The target was a bacterial Pleckstrin homology domain-containing protein, with this sequence: MGFFDELMGNASEANIEKLEEQLDDILVDYEEIESGFKVLRDLFVFTDRRLLLVDKQGMTGKKVEYHSIPYKSITHFSVETAGSFDLDSELKIWISGSSEPIGKLFKKNSPIEDVQKTLASHVL

The starting binder was this nanobody: QVQLQESGGGLVQPGGSLRLSCAASGFLSLSRLMSWVRQAPEKGLEWVSTIRRSGVRKYYKDSVKGRFTVSRDNAKNTLYLQMNSLKPEDAAQYYCARPKRGFPPEDVGALDLRGQGTQVTVSS

Computed backbone of the complex, before any changes:
């Protein structure tokens, strides 16, 4: 909980080591974290197996969801810029078997280019 | 150019102990999963142990569980293998290696050994 709140932007090597410690009960044998990105209340964790979305829920963020998305289940994704708003962009991820995409909002100064490129490197 | 330096081998009696070290130098970093493997005469490479980047999870070949302990000091870029209760069948040339991404560490055929290893001899 606390370390996820302190993480900003792209995770450094030291932060990835700490992420691995914090996610130990979630990661499977030999699974390695390759990168992590903090976006608003969400953490995007890319491993060699899956995209792990760590999503704080509720008003206080006391509940945490760990959403595991195998890369091969991702059918397509999109990035949409907010147009005339000061709001920045939205990443949508479609997975097999779901009718609605997973939508994540990226504010200005968020690492959406790095997140999208990392996602593409695993899906395409 | 030597990128990995294994040391700490020697001659011990059955039941004895040794501590192996593996130091990385140059551009090589131990910031990933790291493994110990060994090769006895007339045998192929054999996986011994693997340790996660953070050191939180450690994996062992069944025959060495309870006798061997893998550890690491990332600040010193060094990997260790404490070997207790040594048996004649543990005699081998020991190497440290970085597992190749996309392959389980037990698949030693995918490894590229980067050091000369250190000899462990167990005499009766």

Every structure and outcome here reflects a computational prediction of the interface, not an experiment.

The first trial changed the binder's arginine 52 to lysine and arginine 53 to lysine, both in CDR2 (numbering sequentially along each chain). The pair was expected to reduce affinity sharply. Arg52 had formed a salt bridge with target Asp24 and a hydrogen bond to the Val28 backbone, while Arg53 had paired with target Glu13. The lysine variant could not be placed reliably, suggesting that positive charge alone was not enough.

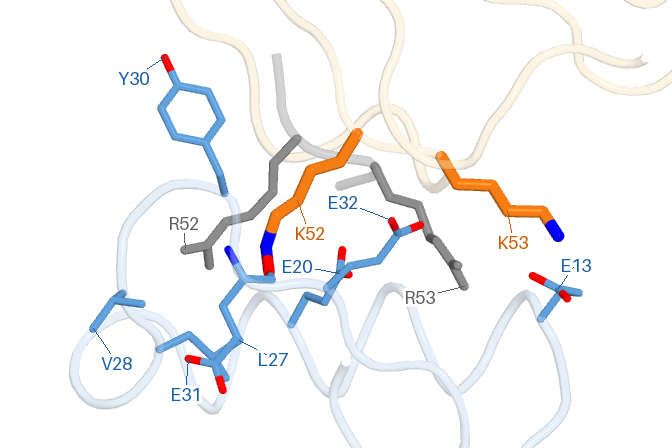
Arginines 52 and 53 to lysine, with old side chains gray, new ones orange, and target residues including Glu13, Glu20 and Val28 blue. Each close-up shows one of several predicted models, with close polar atoms joined by dashes; the text counts only contacts that most of the models share.

Next came leucine 30 to glycine in CDR1, arginine 53 to glutamine, and arginine 101 to phenylalanine in CDR3. These edits were expected to enhance affinity, and all three entered the incumbent, our running best. Gln53 gave up the salt bridge to target Glu13, but lay against Ile16, Glu20 and Glu32 and hydrogen-bonded to the Ile33 backbone. Phe101 traded a salt bridge with target Glu34 for broader packing across Glu32, Glu34 and Asp48, while Gly30 grazed target Glu17. Fit may have outweighed charge, though no edit could be credited alone.

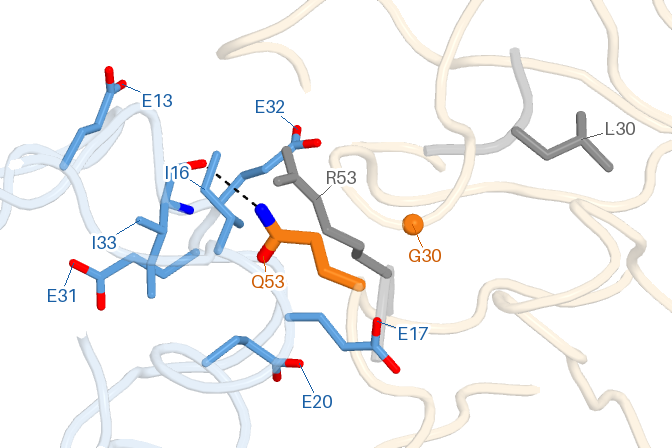
Arginine 53 to glutamine and leucine 30 to glycine, near target Ile16, Glu17, Glu20 and Ile33.

On that new incumbent, the third trial combined arginine 32 to glycine, leucine 33 to glycine and glutamine 53 to tyrosine. A large reduction in affinity was expected. In CDR1, Arg32 had paired with target Glu32, and Leu33 had rested against target Tyr30 and Glu32. No dependable complex emerged. The glycines probably removed support and loosened the loop, and tyrosine may have been too bulky for glutamine's place.

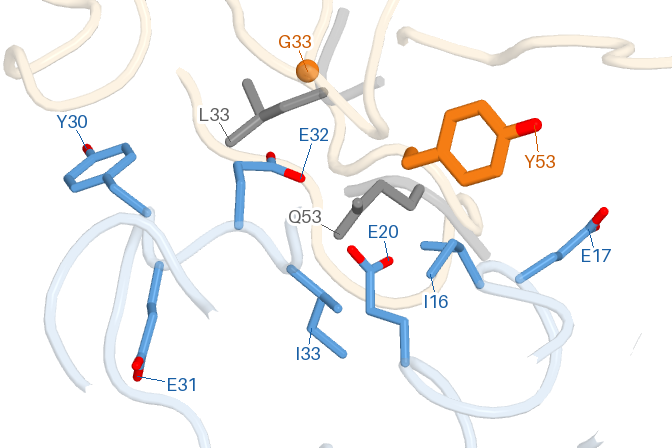
Glutamine 53 to tyrosine and leucine 33 to glycine, with target Glu20, Tyr30 and Glu32.

Serine 31 to methionine, together with serine 54 to histidine, was expected to reduce affinity greatly. The binder's Ser31 had brushed target Ile16, Glu32 and Ile33, and its Ser54 had hydrogen-bonded to target Glu20 between Glu17 and Glu21. The variant's position was uncertain, but both edits put larger side chains close to the target, so crowding was a plausible cause.

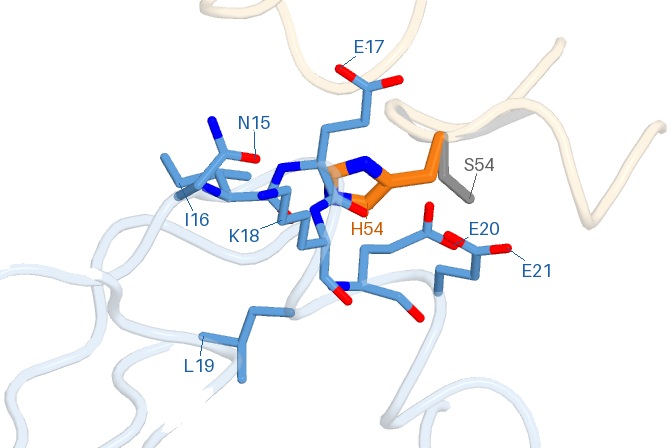
Serine 54 to histidine, overlaid on the incumbent's pose beside target Glu17, Glu20 and Glu21.

The fifth trial paired leucine 33 to asparagine with glutamine 53 to arginine, and was expected to reduce affinity. Asn33 kept the backbone hydrogen bond to target Glu32, but bonded to the Tyr30 backbone instead of packing against that residue. The restored Arg53 reached target Ile16 and Glu17, without glutamine's packing against Glu20 and Glu32. Binder Arg52 also lost its salt bridge to target Glu20. The new polar contacts apparently did not repay these losses.

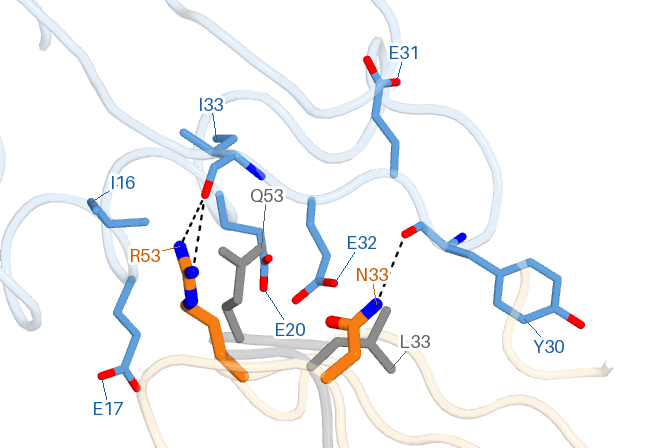
Glutamine 53 to arginine and leucine 33 to asparagine, among target Ile16, Glu17, Tyr30 and Glu32.

Then came glycine 30 to tyrosine, arginine 52 to glycine and tyrosine 59 to threonine. The expectation was a steep reduction in affinity. Arg52 had bridged target Glu20 and Asp24, and Tyr59 had lain against target Asp29 and Tyr30, hydrogen-bonding to the aspartate. No convincing arrangement was found for the variant. Losing those long CDR2 side chains seemed a likely reason, although the new tyrosine could have contributed.

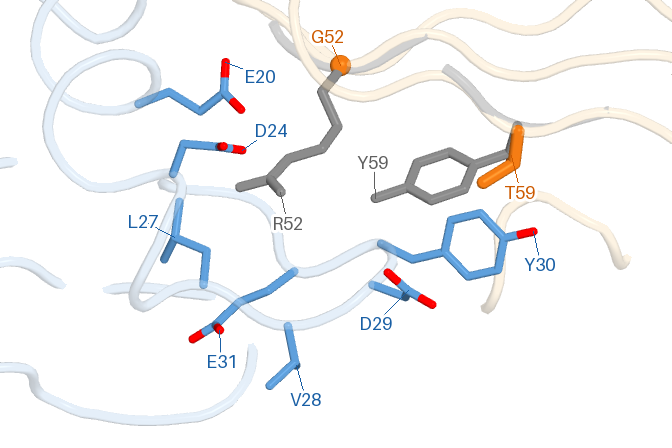
Arginine 52 to glycine and tyrosine 59 to threonine, overlaid on the incumbent's pose with target Glu20, Asp24, Asp29 and Tyr30.

In the seventh trial, glutamine 53 to arginine accompanied arginine 57 to lysine. Together they were expected to reduce affinity substantially. Lys57 still touched target Asp24 but no longer formed a salt bridge with it. Arg53 lost glutamine's hydrogen bond to the target's Ile33 backbone, and binder Arg52 again lost its bridge to Glu20. Arginine's broad guanidinium group may have reached Asp24 from position 57 in a way that lysine's amine could not.

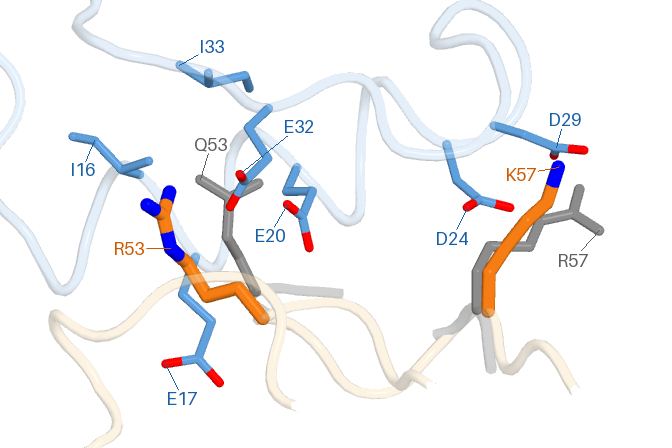
Glutamine 53 to arginine and arginine 57 to lysine, facing target Ile16, Glu20, Asp24 and Ile33.

A single CDR1 edit followed, serine 29 to phenylalanine. It was expected to enhance affinity and was carried forward. Neither side chain made a lasting contact with the target, so direct packing did not explain the gain. Elsewhere, binder Ser31 settled against target Ile16, and binder Arg52 gained hydrogen bonds to the target's Val28 and Asp29 backbones, while Arg52 and Gln53 lost some packing. The ring may have acted indirectly, by shaping its own loop.

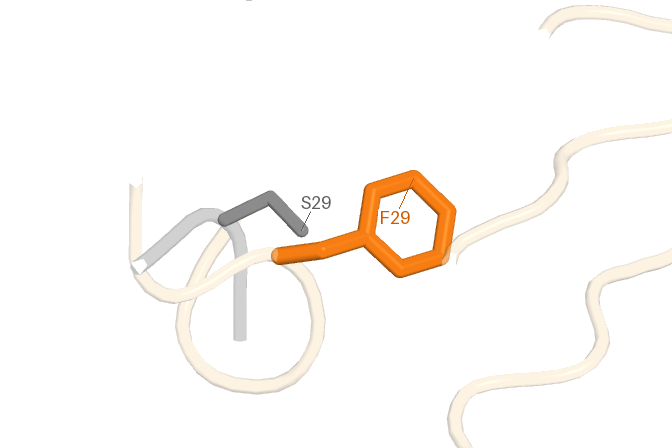
Serine 29 to phenylalanine, with no target residue near enough to draw.

The ninth trial made three edits: arginine 52 to lysine, arginine 57 to tyrosine and proline 105 to methionine. Greatly reduced affinity was expected. Arg52 had paired with target Glu20 and Asp24 while bonding to the backbone of Val28, Asp29 and Glu31. Arg57 had similarly engaged both acids and backbone, and Pro105 had leaned on target Tyr30. The variant had no trustworthy placement, perhaps because neither lysine nor tyrosine could reproduce arginine's spread of hydrogen bond donors.

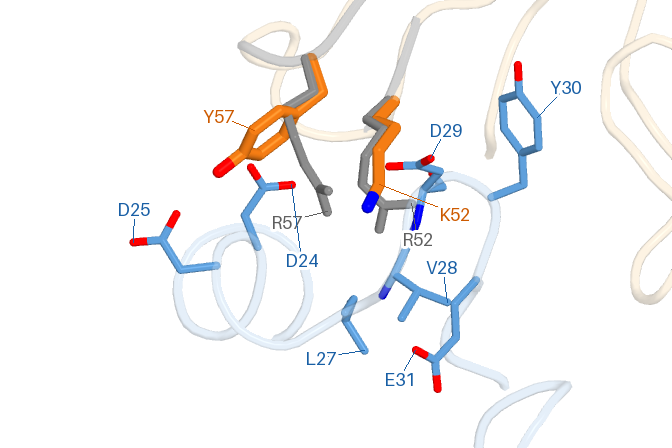
Arginine 52 to lysine and arginine 57 to tyrosine, overlaid on the incumbent's pose near target Asp24, Leu27, Val28 and Asp29.

Glycine 102 to tyrosine, alone in CDR3, was expected to reduce affinity sharply. The glycine's backbone had hydrogen-bonded to target Asp48. Tyrosine lost that bond, although it packed against target Asp48 and His122 and hydrogen-bonded to the histidine. Farther away, binder Arg52 lost its bonds to the target's Asp29 and Glu31 backbones, and binder Gln53 its bond to Glu20. Making room for the ring seemed to disturb CDR2.

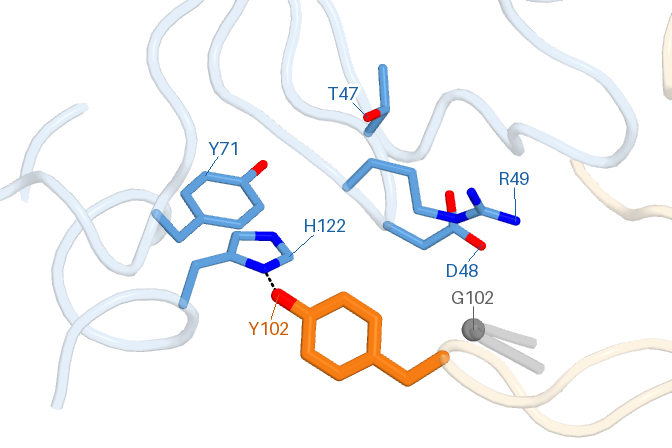
Glycine 102 to tyrosine, beside target Thr47, Asp48 and His122.

The eleventh trial joined leucine 28 to threonine in CDR1 with valine 56 to lysine in CDR2. This combination was expected to enhance affinity and became the incumbent. Thr28 just reached target Glu17, where leucine had made no consistent contact, and Lys56, like valine, only skimmed target Asp24. Binder Arg52 and Ser54 gained packing against target Leu27 and Asp24, respectively. Extra positive charge near an acidic surface might have helped, but such faint contacts left the cause open.

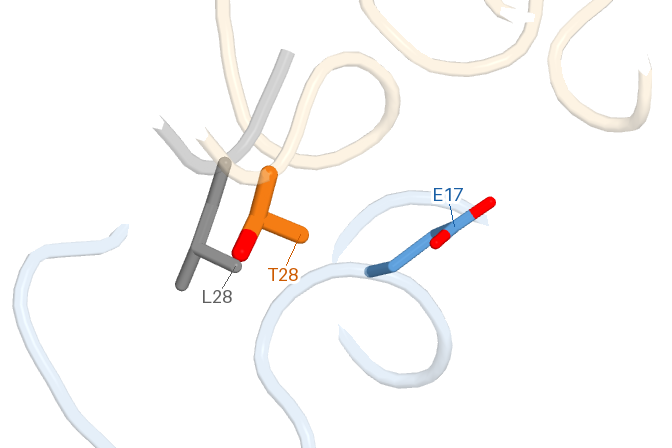
Leucine 28 to threonine, with target Glu17.

With lysine 58 to alanine, affinity was expected to stay about the same, and the incumbent was retained. Neither residue at this CDR2 position engaged the target steadily. The neighbouring Tyr59 lost a hydrogen bond to the target's Asp29 backbone, apparently at little cost.

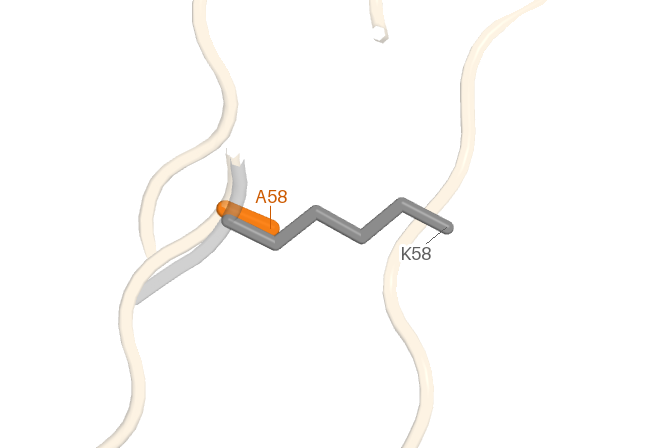
Lysine 58 to alanine, with no target residue within drawing range.

The thirteenth trial brought glycine 30 to lysine, serine 54 to asparagine and tyrosine 59 to valine. The set was expected to reduce affinity greatly. Lys30 gained a salt bridge to target Glu17, and Asn54 kept a hydrogen bond to target Asp24. Val59, however, held only target Tyr30, losing tyrosine's packing and hydrogen bonds at Asp29, and binder Arg52 lost its bridge to Asp24. A new charge pair at the edge seemingly could not offset damage at the centre.

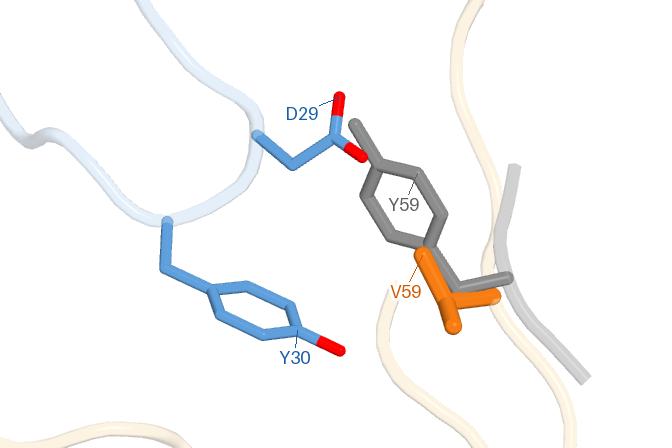
Tyrosine 59 to valine, against target Asp29 and Tyr30.

For proline 104 to aspartate, in CDR3, the expected result was a large reduction in affinity. Proline had made no regular target contact, and aspartate only grazed target Tyr30. Yet binder Arg52 lost its bonds to the target's Asp29 and Glu31 backbones, and binder Gln53 its bond to Glu20. Proline may have held the loop in a useful shape, or the acidic target may have repelled the added negative charge.

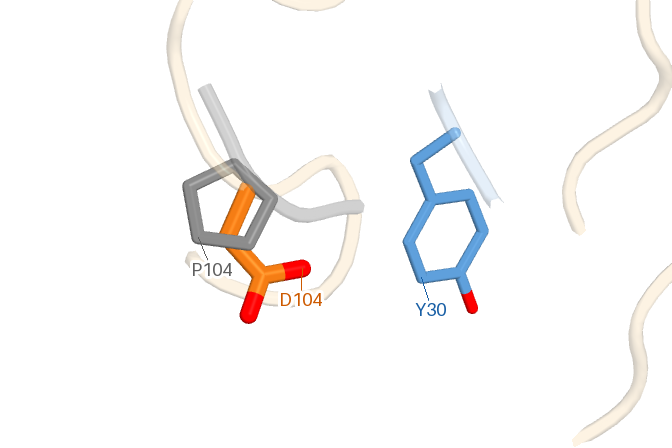
Proline 104 to aspartate, next to target Tyr30.

Threonine 50 to arginine was then tried with glycine 102 to tyrosine. These edits were expected to reduce affinity severely. Thr50, in CDR2, had sat against target Tyr30, while Gly102 had lightly touched target Asp48. The variant found no well-defined position. Tyr102 had already been unfavourable in an earlier incumbent, so the result said little about arginine at position 50.

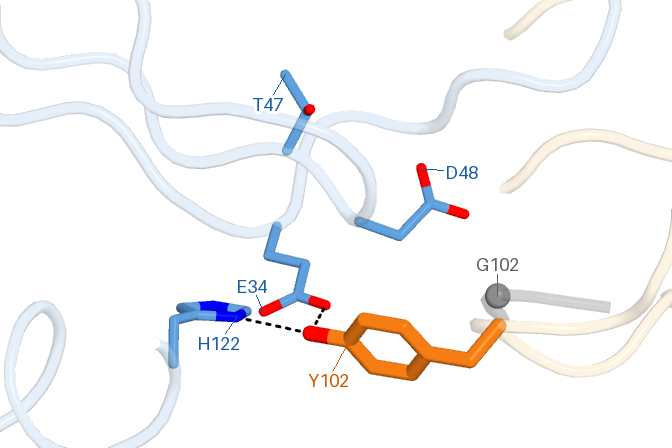
Glycine 102 to tyrosine, with target Glu34, Thr47, Asp48 and His122.

The sixteenth trial changed glutamine 53 to asparagine and phenylalanine 101 to methionine, and a reduction in affinity was expected. The shorter Asn53 kept the hydrogen bond to target Glu32 but lost the one to Glu20. Met101 preserved packing against target Glu32, Glu34 and Asp48 but missed Ile33. Glutamine's reach, phenylalanine's flat face, or both probably suited the site better.

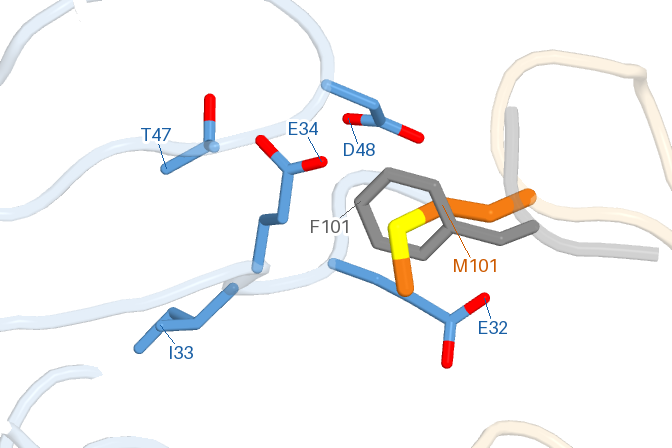
Phenylalanine 101 to methionine, among target Glu32, Ile33, Glu34 and Asp48.

Leucine 33 to glycine was tried on its own, and was expected to reduce affinity sharply. Leu33 had packed against target Tyr30 and Glu32 while its backbone hydrogen-bonded to Glu32. Without that side chain, no reliable complex was predicted. Here the loss belonged to one edit, which probably both removed hydrophobic packing and made the backbone more flexible.

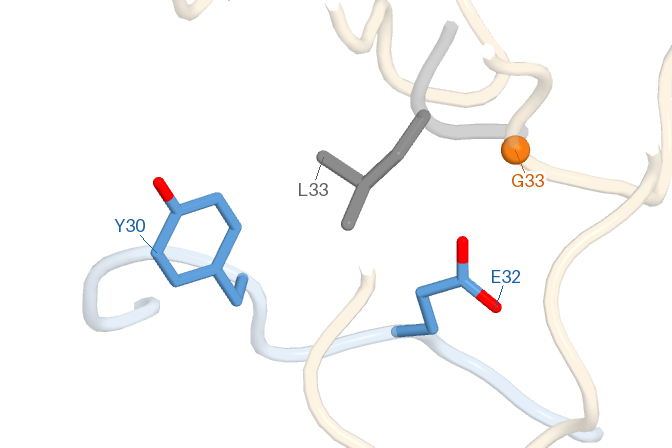
Leucine 33 to glycine, beside target Tyr30 and Glu32.

The best design overall was therefore the incumbent from the eleventh trial: QVQLQESGGGLVQPGGSLRLSCAASGFTFGSRLMSWVRQAPEKGLEWVSTIRQSGKRKYYKDSVKGRFTVSRDNAKNTLYLQMNSLKPEDAAQYYCARPKFGFPPEDVGALDLRGQGTQVTVSS

It carried leucine 28 to threonine, serine 29 to phenylalanine, leucine 30 to glycine, arginine 53 to glutamine, valine 56 to lysine and arginine 101 to phenylalanine. Together, these were expected to enhance affinity greatly over the start, and the interface was predicted with confidence.

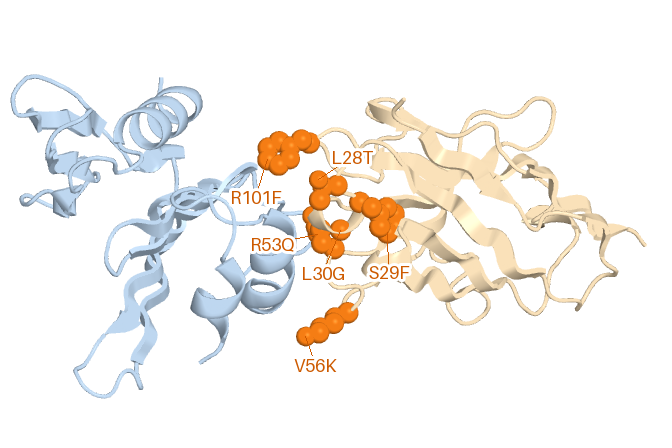
The whole final complex, with the target pale blue, the binder pale orange, and side chains that differ from the start as orange spheres.

So what did this target want? The predictions favoured arginines at binder positions 52 and 57, which between them engaged the target's helical Glu20 and Asp24 and the backbone of the following loop. Beside them, they favoured a neutral glutamine at 53, long enough to span target Glu20 and Glu32, and a small serine at 54.

Around target Tyr30, the preferred binder kept hydrophobic Leu33 and aromatic Tyr59, which also hydrogen-bonded to target Asp29, supported by its own Thr50, Pro105 and Glu106. Its Arg32 paired with target Glu32, and its Phe101 covered target Glu32 to Glu34 and Asp48. The predictions also favoured Phe29, Gly102 and Pro104 in the binder, possibly for loop shape.

The clearest things to avoid were glycine at binder position 33, tyrosine at 102 and aspartate at 104, each tested alone. Combined edits also argued against lysine at 52 or 57 and smaller side chains at 59. Acidic as this surface was, the predictions favoured well-placed hydrogen bonds and close packing over positive charge for its own sake.